Student: The target is the replicative helicase inhibitor G39P N-terminal domain-containing protein from Turicibacter.

Target sequence: MTQLEFTKGMTILSVTYPKFEVDQTTMEVWYSFFEDIRADVFIAAVKSYVRNSKFAPTVNELLSHCEESKVIILNDTLKLMYQQGYFHQGVDDNQAHRNYEKANQWIQYGTEPDWLKDDMRSYRRAQLNQQGQLKLT

Starting nanobody: EVQLQESGGGLVQAGGSLRLSCAASGRGFILFIIGWFRQAPGKEREFVAEINGFGSSTYYADSVKGRFTISRDNAKNTVYLQMNSLKPEDTAVYYCAAKDLVRGDYVYWGQGTQVTVSS

A model of the two together, with the target as the first chain:
């Protein structure tokens, strides 16, 4: 996640919690704990925390909300991979486990692999067609 | 809320240099993108430069690239605009402004400082 995306999440906390004050040292130290987290995970975690808590978070509390958000995204990604045939008949148990580990690694630390982006685009297009939102000419 | 005050404007010869300051008061200065804008008489206000809260990312209008440098000192709650190789067309009132990242817009504005570049 970029520093700008991180600063957006910290702004939400500062506006929501009057006693949540940040300076340059706080921003730098906190960013070091969150910088490898995807922006969508972080923002979702911030919003979830705000909905459920009266007090500003500690680093640990916000990291725990980030882990919860990663589990949701991982489950959605595994559902899409299942629908794309990564776990169907013809994929042995060892390959299914490796596919799971690949999905878990890039959700936690990285950018979505190009081969999965193509499959995810095809899946999203098929979902739009089922809902009648994309018409083929 | 943030209150902004510009200073350092004045009269300078073409080819000269000037440093503008934008002093901020209020809470959460580090969270704001700070920008400089300028308005010449009879013209619309135009973007000059901006800097993020960390000071790690800057953006410049094409007309000032290579001549102007934006920087910030978060310990002093101050943003600077170093203006080098000044031209008569740089003559304007210069405003600093703070962008609210939640709204995505420049919301807080200073009163401006006059810069006049003589030939």
């Amino acid at each position: 996640m970029t520093q700008l995306e991180f600063t957006k999440g910290m702004t939400i906390l500062s506006v929501t919690y009057p006693k949540f004050e940040v300076d340059q040292t706080t921003m730098e130290v906190w960013y070091s704990f969150f910088e490898d987290i995807r922006a969508d995970v972080f923002i979702a975690a911030v919003k979830s925390y705000v909905r459920n808590s009266k007090f500003a978070p500690t680093v640990n509390e916000l990291l725990s909300h980030c882990e919860e958000s990663k589990v949701i995204i991982l489950n959605d990604t595994l559902k899409l991979m299942y629908q794309q045939g990564y776990f169907h008949q013809g994929v042995d148990d060892n390959q299914a486990h490796r596919n799971y580990e690949k999905a878990n690694q890039w959700i936690q630390y990285g950018t979505e692999p190009d081969w999965l982006k193509d499959d995810m685009r095809s899946y999203r297009r098929a979902q739009l067609n089922q809902q009648g939102q994309l018409k083929l000419t | 809320e943030v209150q902004l005050q510009e200073s350092g404007g004045g009269l300078v010869q073409a080819g000269g240099s000037l440093r503008l300051s934008c002093a901020a008061s209020g809470r959460g200065f580090i969270l704001f993108i700070i920008g400089w804008f300028r308005q010449a008489p009879g013209k619309e206000r135009e973007f000059v430069a901006e800097i993020n809260g960390f000071g790690s990312s800057t953006y410049y209008a094409d007309s000032v690239k290579g001549r102007f440098t934006i920087s910030r000192d978060n310990a002093k709650n101050t943003v600077y605009l170093q203006m080098n190789s000044l031209k008569p067309e740089d003559t304007a009132v210069y405003y600093c402004a703070a962008k609210d990242l939640v709204r995505g817009d420049y919301v807080y504005w200073g009163q401006g400082t006059q810069v006049t570049v003589s030939s």

Tutor: All structures and binding effects discussed here are computed predictions, not measurements.

Student: Numbering each chain sequentially, the first step mutates the binder's leucine 31 to phenylalanine and leucine 101 to tyrosine. What happens?

Tutor: Leu31, in CDR1, rests against the target's Thr7, Met10, Thr11, Val22 and Met27, and Leu101, in CDR3, against its Leu4, Thr7 and Lys8. The pair is strongly disfavored by the calculation. No reliable complex emerges, perhaps because one or both rings are too bulky.

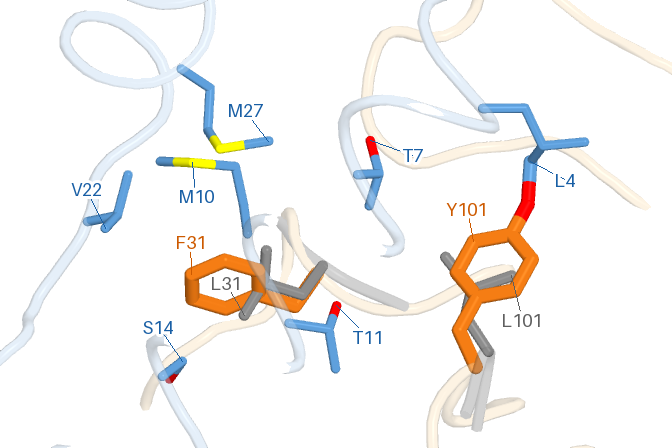
Leucine 31 to phenylalanine and leucine 101 to tyrosine near target Thr7, Met10 and Thr11, with old side chains gray, new ones orange and target residues blue. Here and below, any dashes link polar atoms that lie close in one sampled model; the text counts only contacts that most of the models share.

Student: What about leucine 31 to phenylalanine with phenylalanine 54 to aspartate?

Tutor: Leu31 has those same partners, while Phe54, in CDR2, lies on the target's Gln3, Phe6, Met27, Glu28 and Tyr31. The calculation heavily disfavors this and cannot place the binder with confidence. Aspartate would bring negative charge near Glu28, though Phe31 may also be responsible.

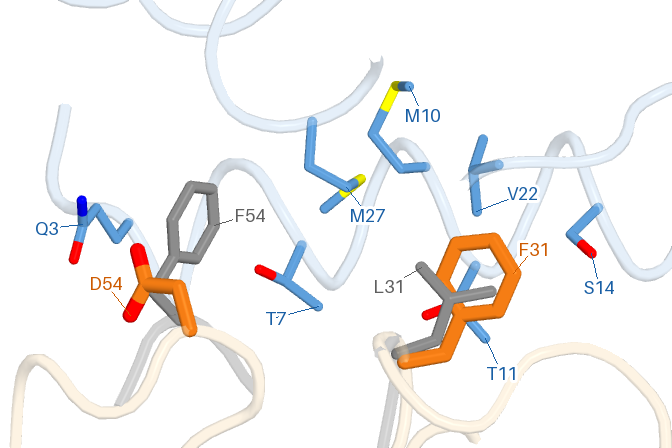
Leucine 31 to phenylalanine and phenylalanine 54 to aspartate, overlaid on the earlier pose near target Gln3, Met10 and Met27.

Student: And arginine 27 to glutamate alone?

Tutor: Arg27, in CDR1, hydrogen-bonds to the target backbone at Ser14, Pro18 and Phe20, also bonds to Ser14's side chain, and leans on Pro18. The mutation is sharply disfavored, leaving the binding mode uncertain. Arginine probably donates to backbone carbonyl oxygens, which glutamate cannot do.

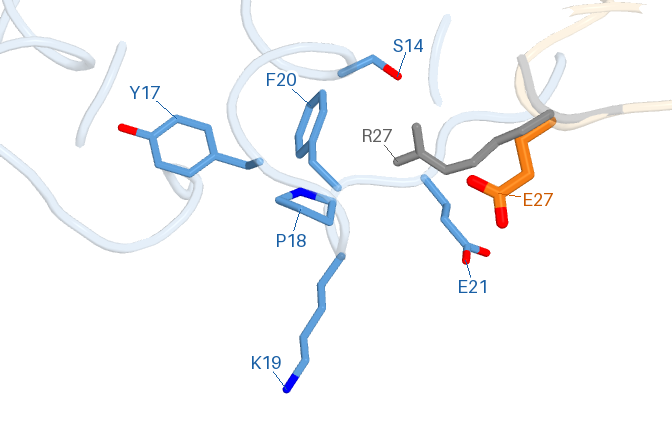
Arginine 27 to glutamate, overlaid on the earlier pose beside target Ser14, Pro18 and Phe20.

Student: How do isoleucine 30 to tyrosine and phenylalanine 32 to glycine fare?

Tutor: In CDR1, Ile30 nestles against the target's Val22, Asp23, Gln24 and Met27, while Phe32 has no consistent partner. The calculation strongly disfavors them and finds no dependable arrangement. Tyrosine may crowd the site, or glycine may loosen the loop.

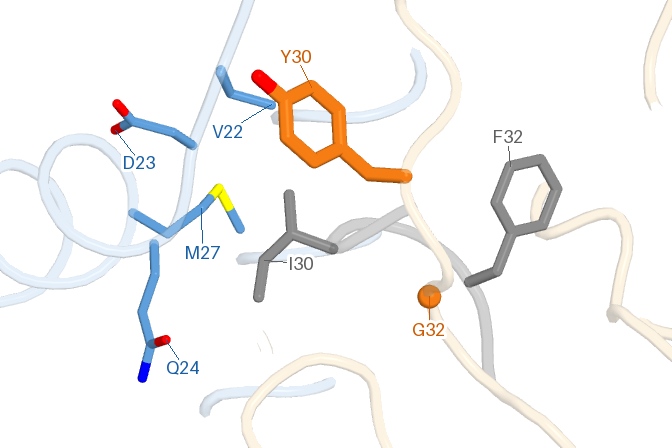
Isoleucine 30 to tyrosine and phenylalanine 32 to glycine, overlaid on the earlier pose near target Val22 and Met27.

Student: Suppose we mutate arginine 27 to glutamine and phenylalanine 54 to serine.

Tutor: Arg27 holds the target backbone around Pro18, and Phe54 covers the patch around Met27 and Tyr31. This is disfavored by a wide margin, with no trustworthy structure. Glutamine lacks arginine's reach and charge, and serine covers little surface, so either could matter.

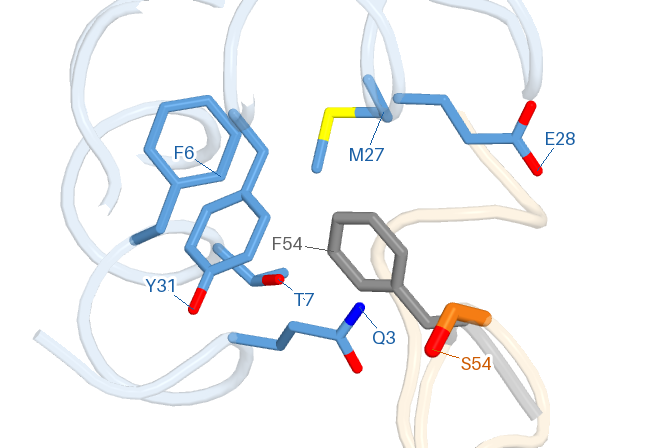
Phenylalanine 54 to serine, overlaid on the earlier pose near target Phe6, Met27 and Tyr31.

Student: What does glycine 53 to asparagine do?

Tutor: Gly53, in CDR2, makes no steady contact with the target. The mutation is favored by the calculation, so Asn53 enters the baseline. It touches and hydrogen-bonds to the target's Thr7, although Phe54 loses target Phe6 and Leu101 loses target Leu4. A small amide finding a polar partner likely outweighs those losses.

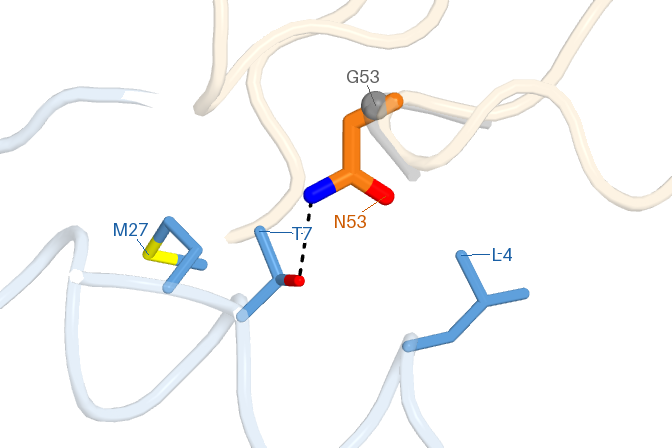
Glycine 53 to asparagine beside target Leu4, Thr7 and Met27.

Student: From that baseline, what about isoleucine 30 to leucine and phenylalanine 54 to leucine?

Tutor: Ile30 meets the target from Val22 to Gln24 and at Met27, and Phe54 now touches its Gln3, Met27 and Glu28. The calculation strongly disfavors the pair, offering no convincing placement. Both positions stay hydrophobic, so shape may be the issue.

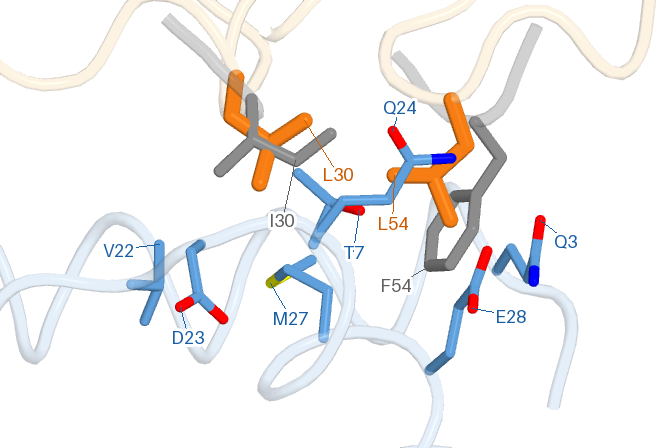
Isoleucine 30 to leucine and phenylalanine 54 to leucine near target Val22, Gln24 and Met27.

Student: And phenylalanine 54 to leucine with valine 102 to tryptophan?

Tutor: Phe54 starts from the same contacts, and Val102, in CDR3, touches the target's Thr11. The calculation is about neutral, so the baseline stays. Leu54 keeps target Met27 and bonds through its backbone to Gln24. Trp102 spreads over the target's Lys8, Thr11, Ile12 and Ile43, bonding to Lys8's backbone, while other contacts shift. Its broader coverage may offset the lost ring. Leu54 being tolerable here casts suspicion on Leu30 in the previous step.

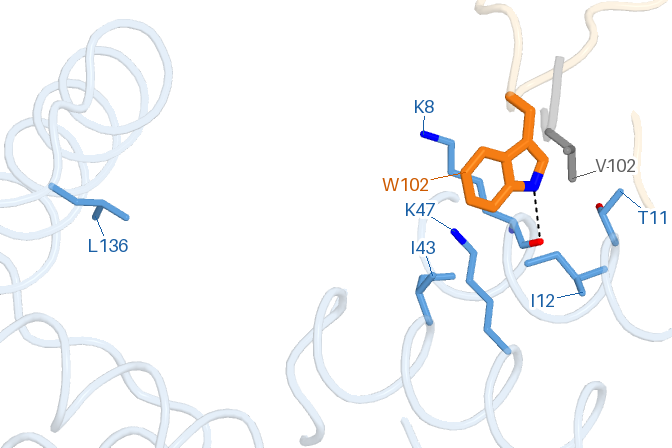
Valine 102 to tryptophan among target Lys8, Thr11, Ile12 and Ile43.

Student: Next come serine 56 to threonine and leucine 101 to valine.

Tutor: Ser56, in CDR2, hydrogen-bonds to the target's Gln3, and Leu101 now touches just its Thr7. Favored by the calculation, both mutations join the baseline. Thr56 keeps the bond, Val101 meets target Leu4, Thr7 and Lys8, and Arg27 adds a bond to the target backbone at Tyr17. Compact valine may sit better against the helix, but threonine could share the credit.

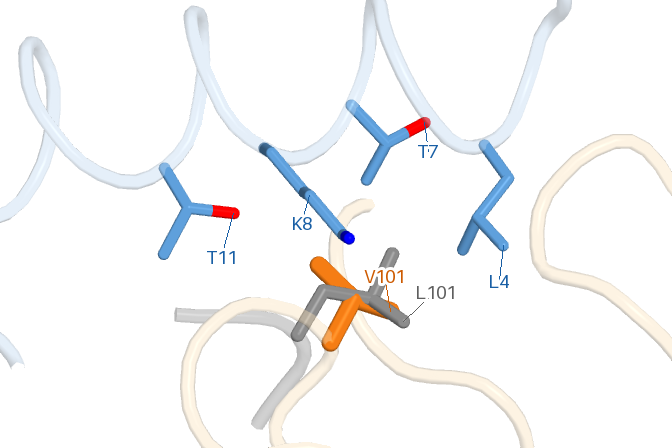
Leucine 101 to valine beside target Leu4, Thr7 and Lys8.

Student: What of asparagine 52 to lysine and asparagine 53 to tyrosine?

Tutor: These CDR2 residues hydrogen-bond to the target's Gln3 and Thr7, respectively. Replacing them is heavily disfavored. Lys52 rests on target Leu4, Tyr53 only grazes target Gln24, and Thr56 loses its bond to Gln3. The larger side chains seem to dismantle a polar network suited to short ones.

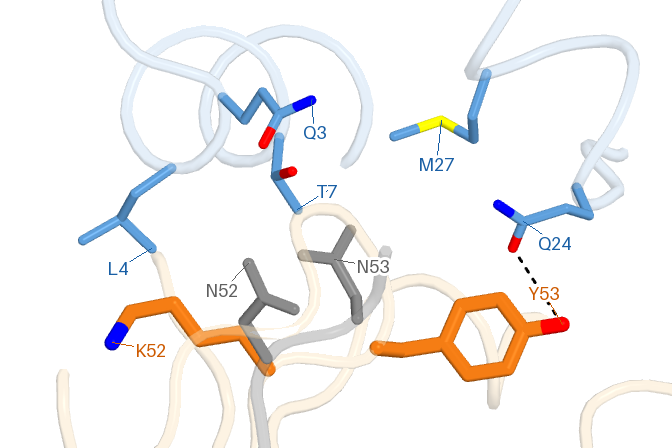
Asparagine 52 to lysine and asparagine 53 to tyrosine near target Gln3, Leu4, Thr7 and Gln24.

Student: How about asparagine 53 to isoleucine and valine 101 to methionine?

Tutor: Asn53 bonds to the target's Thr7, and Val101 sits on its Leu4, Thr7 and Lys8. The calculation strongly disfavors this variant and leaves its position unresolved. Isoleucine's side chain cannot hydrogen-bond, and methionine may be too long.

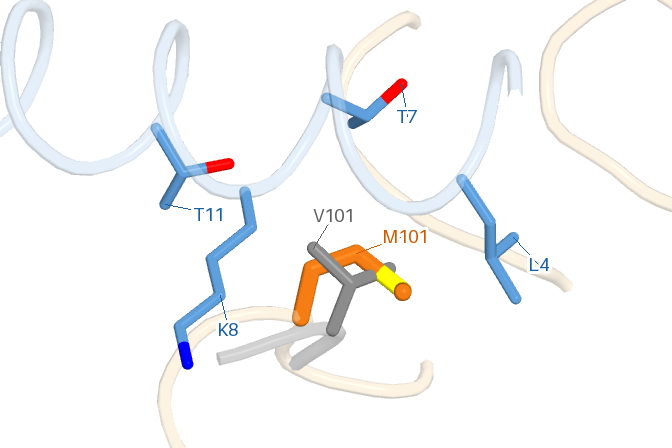
Valine 101 to methionine near target Leu4, Thr7, Lys8 and Thr11.

Student: And leucine 31 to serine with valine 101 to aspartate?

Tutor: Leu31 contacts the target's Met10, Thr11, Val22 and Met27, and Val101 the helix from Leu4 to Lys8. The step is sharply disfavored, without a credible complex. Both mutations remove nonpolar surface, and any attraction between aspartate and Lys8 apparently cannot compensate.

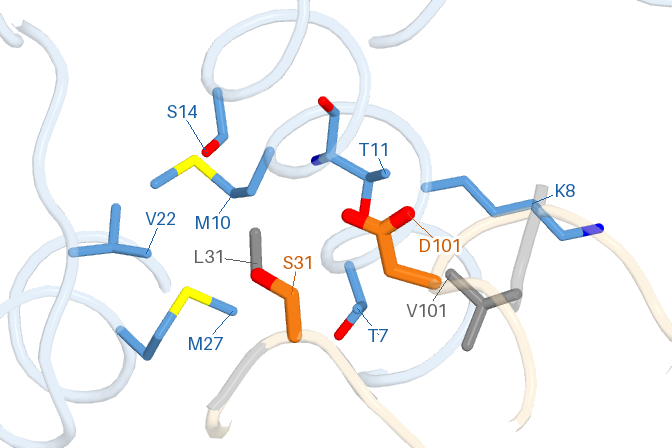
Leucine 31 to serine and valine 101 to aspartate, overlaid on the earlier pose near target Lys8, Met10 and Val22.

Student: What happens with arginine 27 to lysine and threonine 56 to arginine?

Tutor: Arg27 bonds to the target backbone at Ser14, Tyr17, Pro18 and Phe20, and Thr56 to its Gln3. The calculation neither favors nor disfavors the pair, and the baseline stands. Lys27 keeps those backbone bonds but loses the bond to Ser14's side chain, while Arg56 merely brushes Gln3. Beside the glutamate and glutamine variants, this suggests that position 27 needs a long, positive donor.

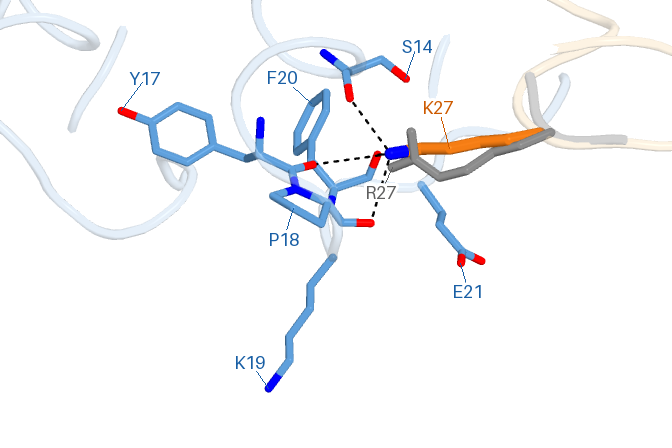
Arginine 27 to lysine beside target Ser14, Tyr17, Pro18 and Phe20.

Student: Consider isoleucine 30 to leucine with valine 102 to isoleucine.

Tutor: Ile30 lies against the target's Val22, Asp23, Gln24 and Met27, and Val102 against its Lys8 and Thr11. This is strongly disfavored by the calculation. Ile102 keeps the same partners, while Leu30 loses Met27. Isoleucine's branching may fit position 30 better, though so small a contact change hardly explains so large a drop.

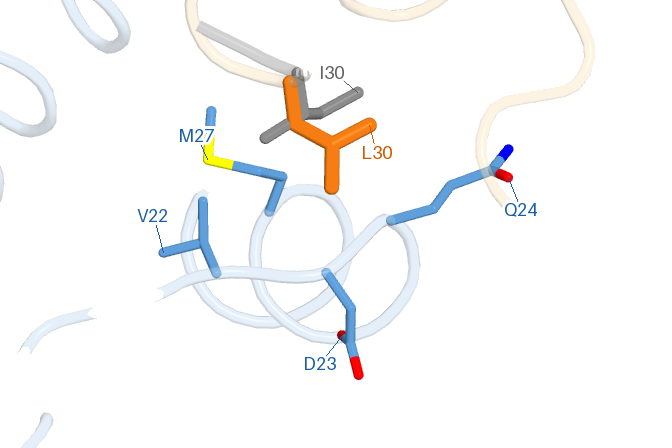
Isoleucine 30 to leucine near target Val22, Asp23, Gln24 and Met27.

Student: What does leucine 31 to tyrosine do on its own?

Tutor: Leu31 sits among the target's Met10, Thr11, Val22 and Met27. The calculation heavily disfavors tyrosine and settles on no reliable structure. Together with the phenylalanine and serine variants, this points to a snug site for a medium aliphatic side chain.

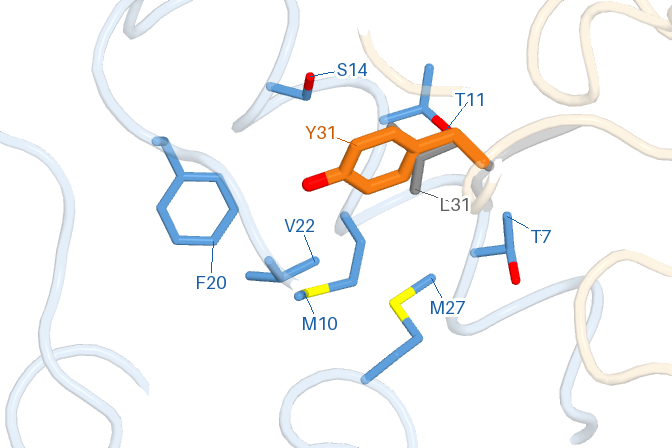
Leucine 31 to tyrosine among target Met10, Thr11, Val22 and Met27.

Student: And lysine 99 to leucine with valine 102 to leucine?

Tutor: Lys99, in CDR3, has no lasting target contact, and Val102 touches the target's Lys8 and Thr11. The calculation favors the pair, and both pass into the baseline. Leu102 additionally reaches target Ile12, and Val101 gains target Thr11. The added packing plausibly helps, though Leu99, still without a steady partner, could act through loop shape or charge.

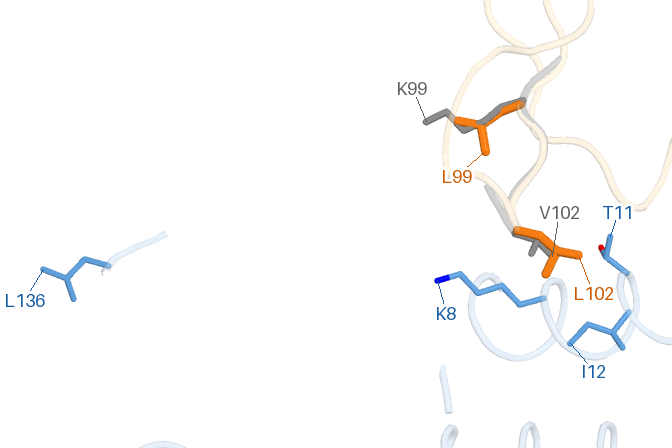
Lysine 99 to leucine and valine 102 to leucine, with target Lys8, Thr11 and Ile12.

Student: What about isoleucine 30 to serine and valine 101 to leucine?

Tutor: Ile30 covers the target's Val22, Asp23, Gln24 and Met27, and Val101 its Leu4, Thr7, Lys8 and Thr11. The step is disfavored by a wide margin. Ser30 bonds to Val22's backbone and touches Asp23, but gives up Gln24 and Met27. Leu101 misses Thr11, and Leu102 loses Lys8. The new hydrogen bonds, including one from framework Asn74 to target Gln24, seemingly cannot repay the lost packing.

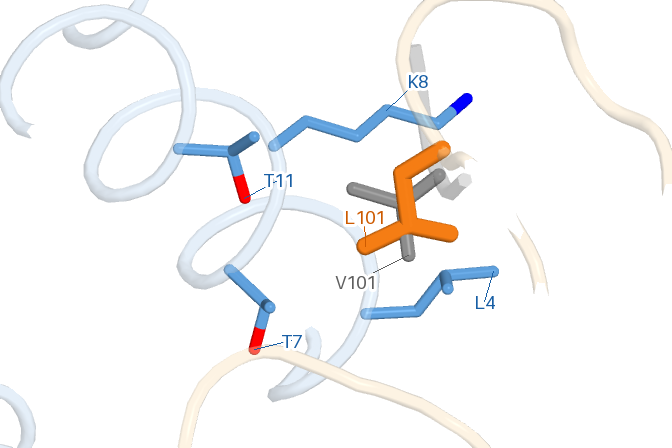
Valine 101 to leucine beside target Leu4, Thr7, Lys8 and Thr11.

Student: Which design comes out best overall?

Tutor: The one carrying Asn53, Thr56, Leu99, Val101 and Leu102. The calculation strongly favors it over the start, and its predicted interface is confident.

Final nanobody: EVQLQESGGGLVQAGGSLRLSCAASGRGFILFIIGWFRQAPGKEREFVAEINNFGTSTYYADSVKGRFTISRDNAKNTVYLQMNSLKPEDTAVYYCAALDVLRGDYVYWGQGTQVTVSS

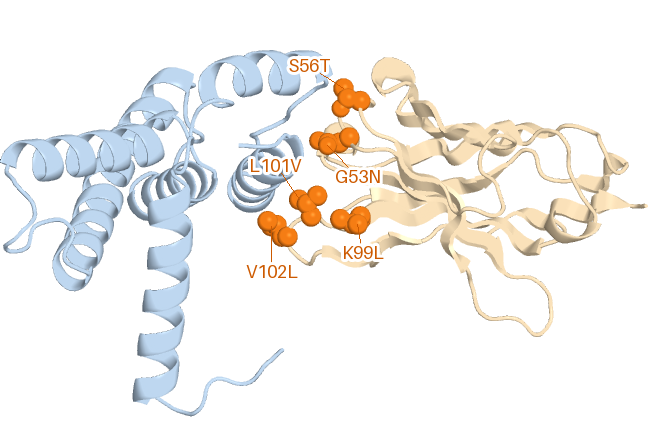
The whole final complex, with the target pale blue, the binder pale orange and side chains that differ from the start as orange spheres.

Student: So what does this target want from a binder?

Tutor: In CDR1, the predictions favor a long, positive donor at 27, arginine or possibly lysine, facing the target backbone from Ser14 to Phe20. They favor isoleucine at 30 and leucine at 31 against the hydrophobic patch around target Val22 and Met27.

In CDR2, they favor short polar residues, with Asn52 and Thr56 bonding to target Gln3 and Asn53 to target Thr7. Position 54 suits a hydrophobe, with phenylalanine spanning target Phe6, Met27 and Tyr31. In CDR3, they favor compact valine at 101 against the target's first helix, and leucine at 102, where there is room to reach target Ile12.

They argue against a negative charge at 27, aromatic rings at 31, replacing Ile30, bulky substitutes for Asn52 and Asn53, and small polar residues at the hydrophobic positions. Most of these preferences come from paired mutations, so individual contributions remain inferences.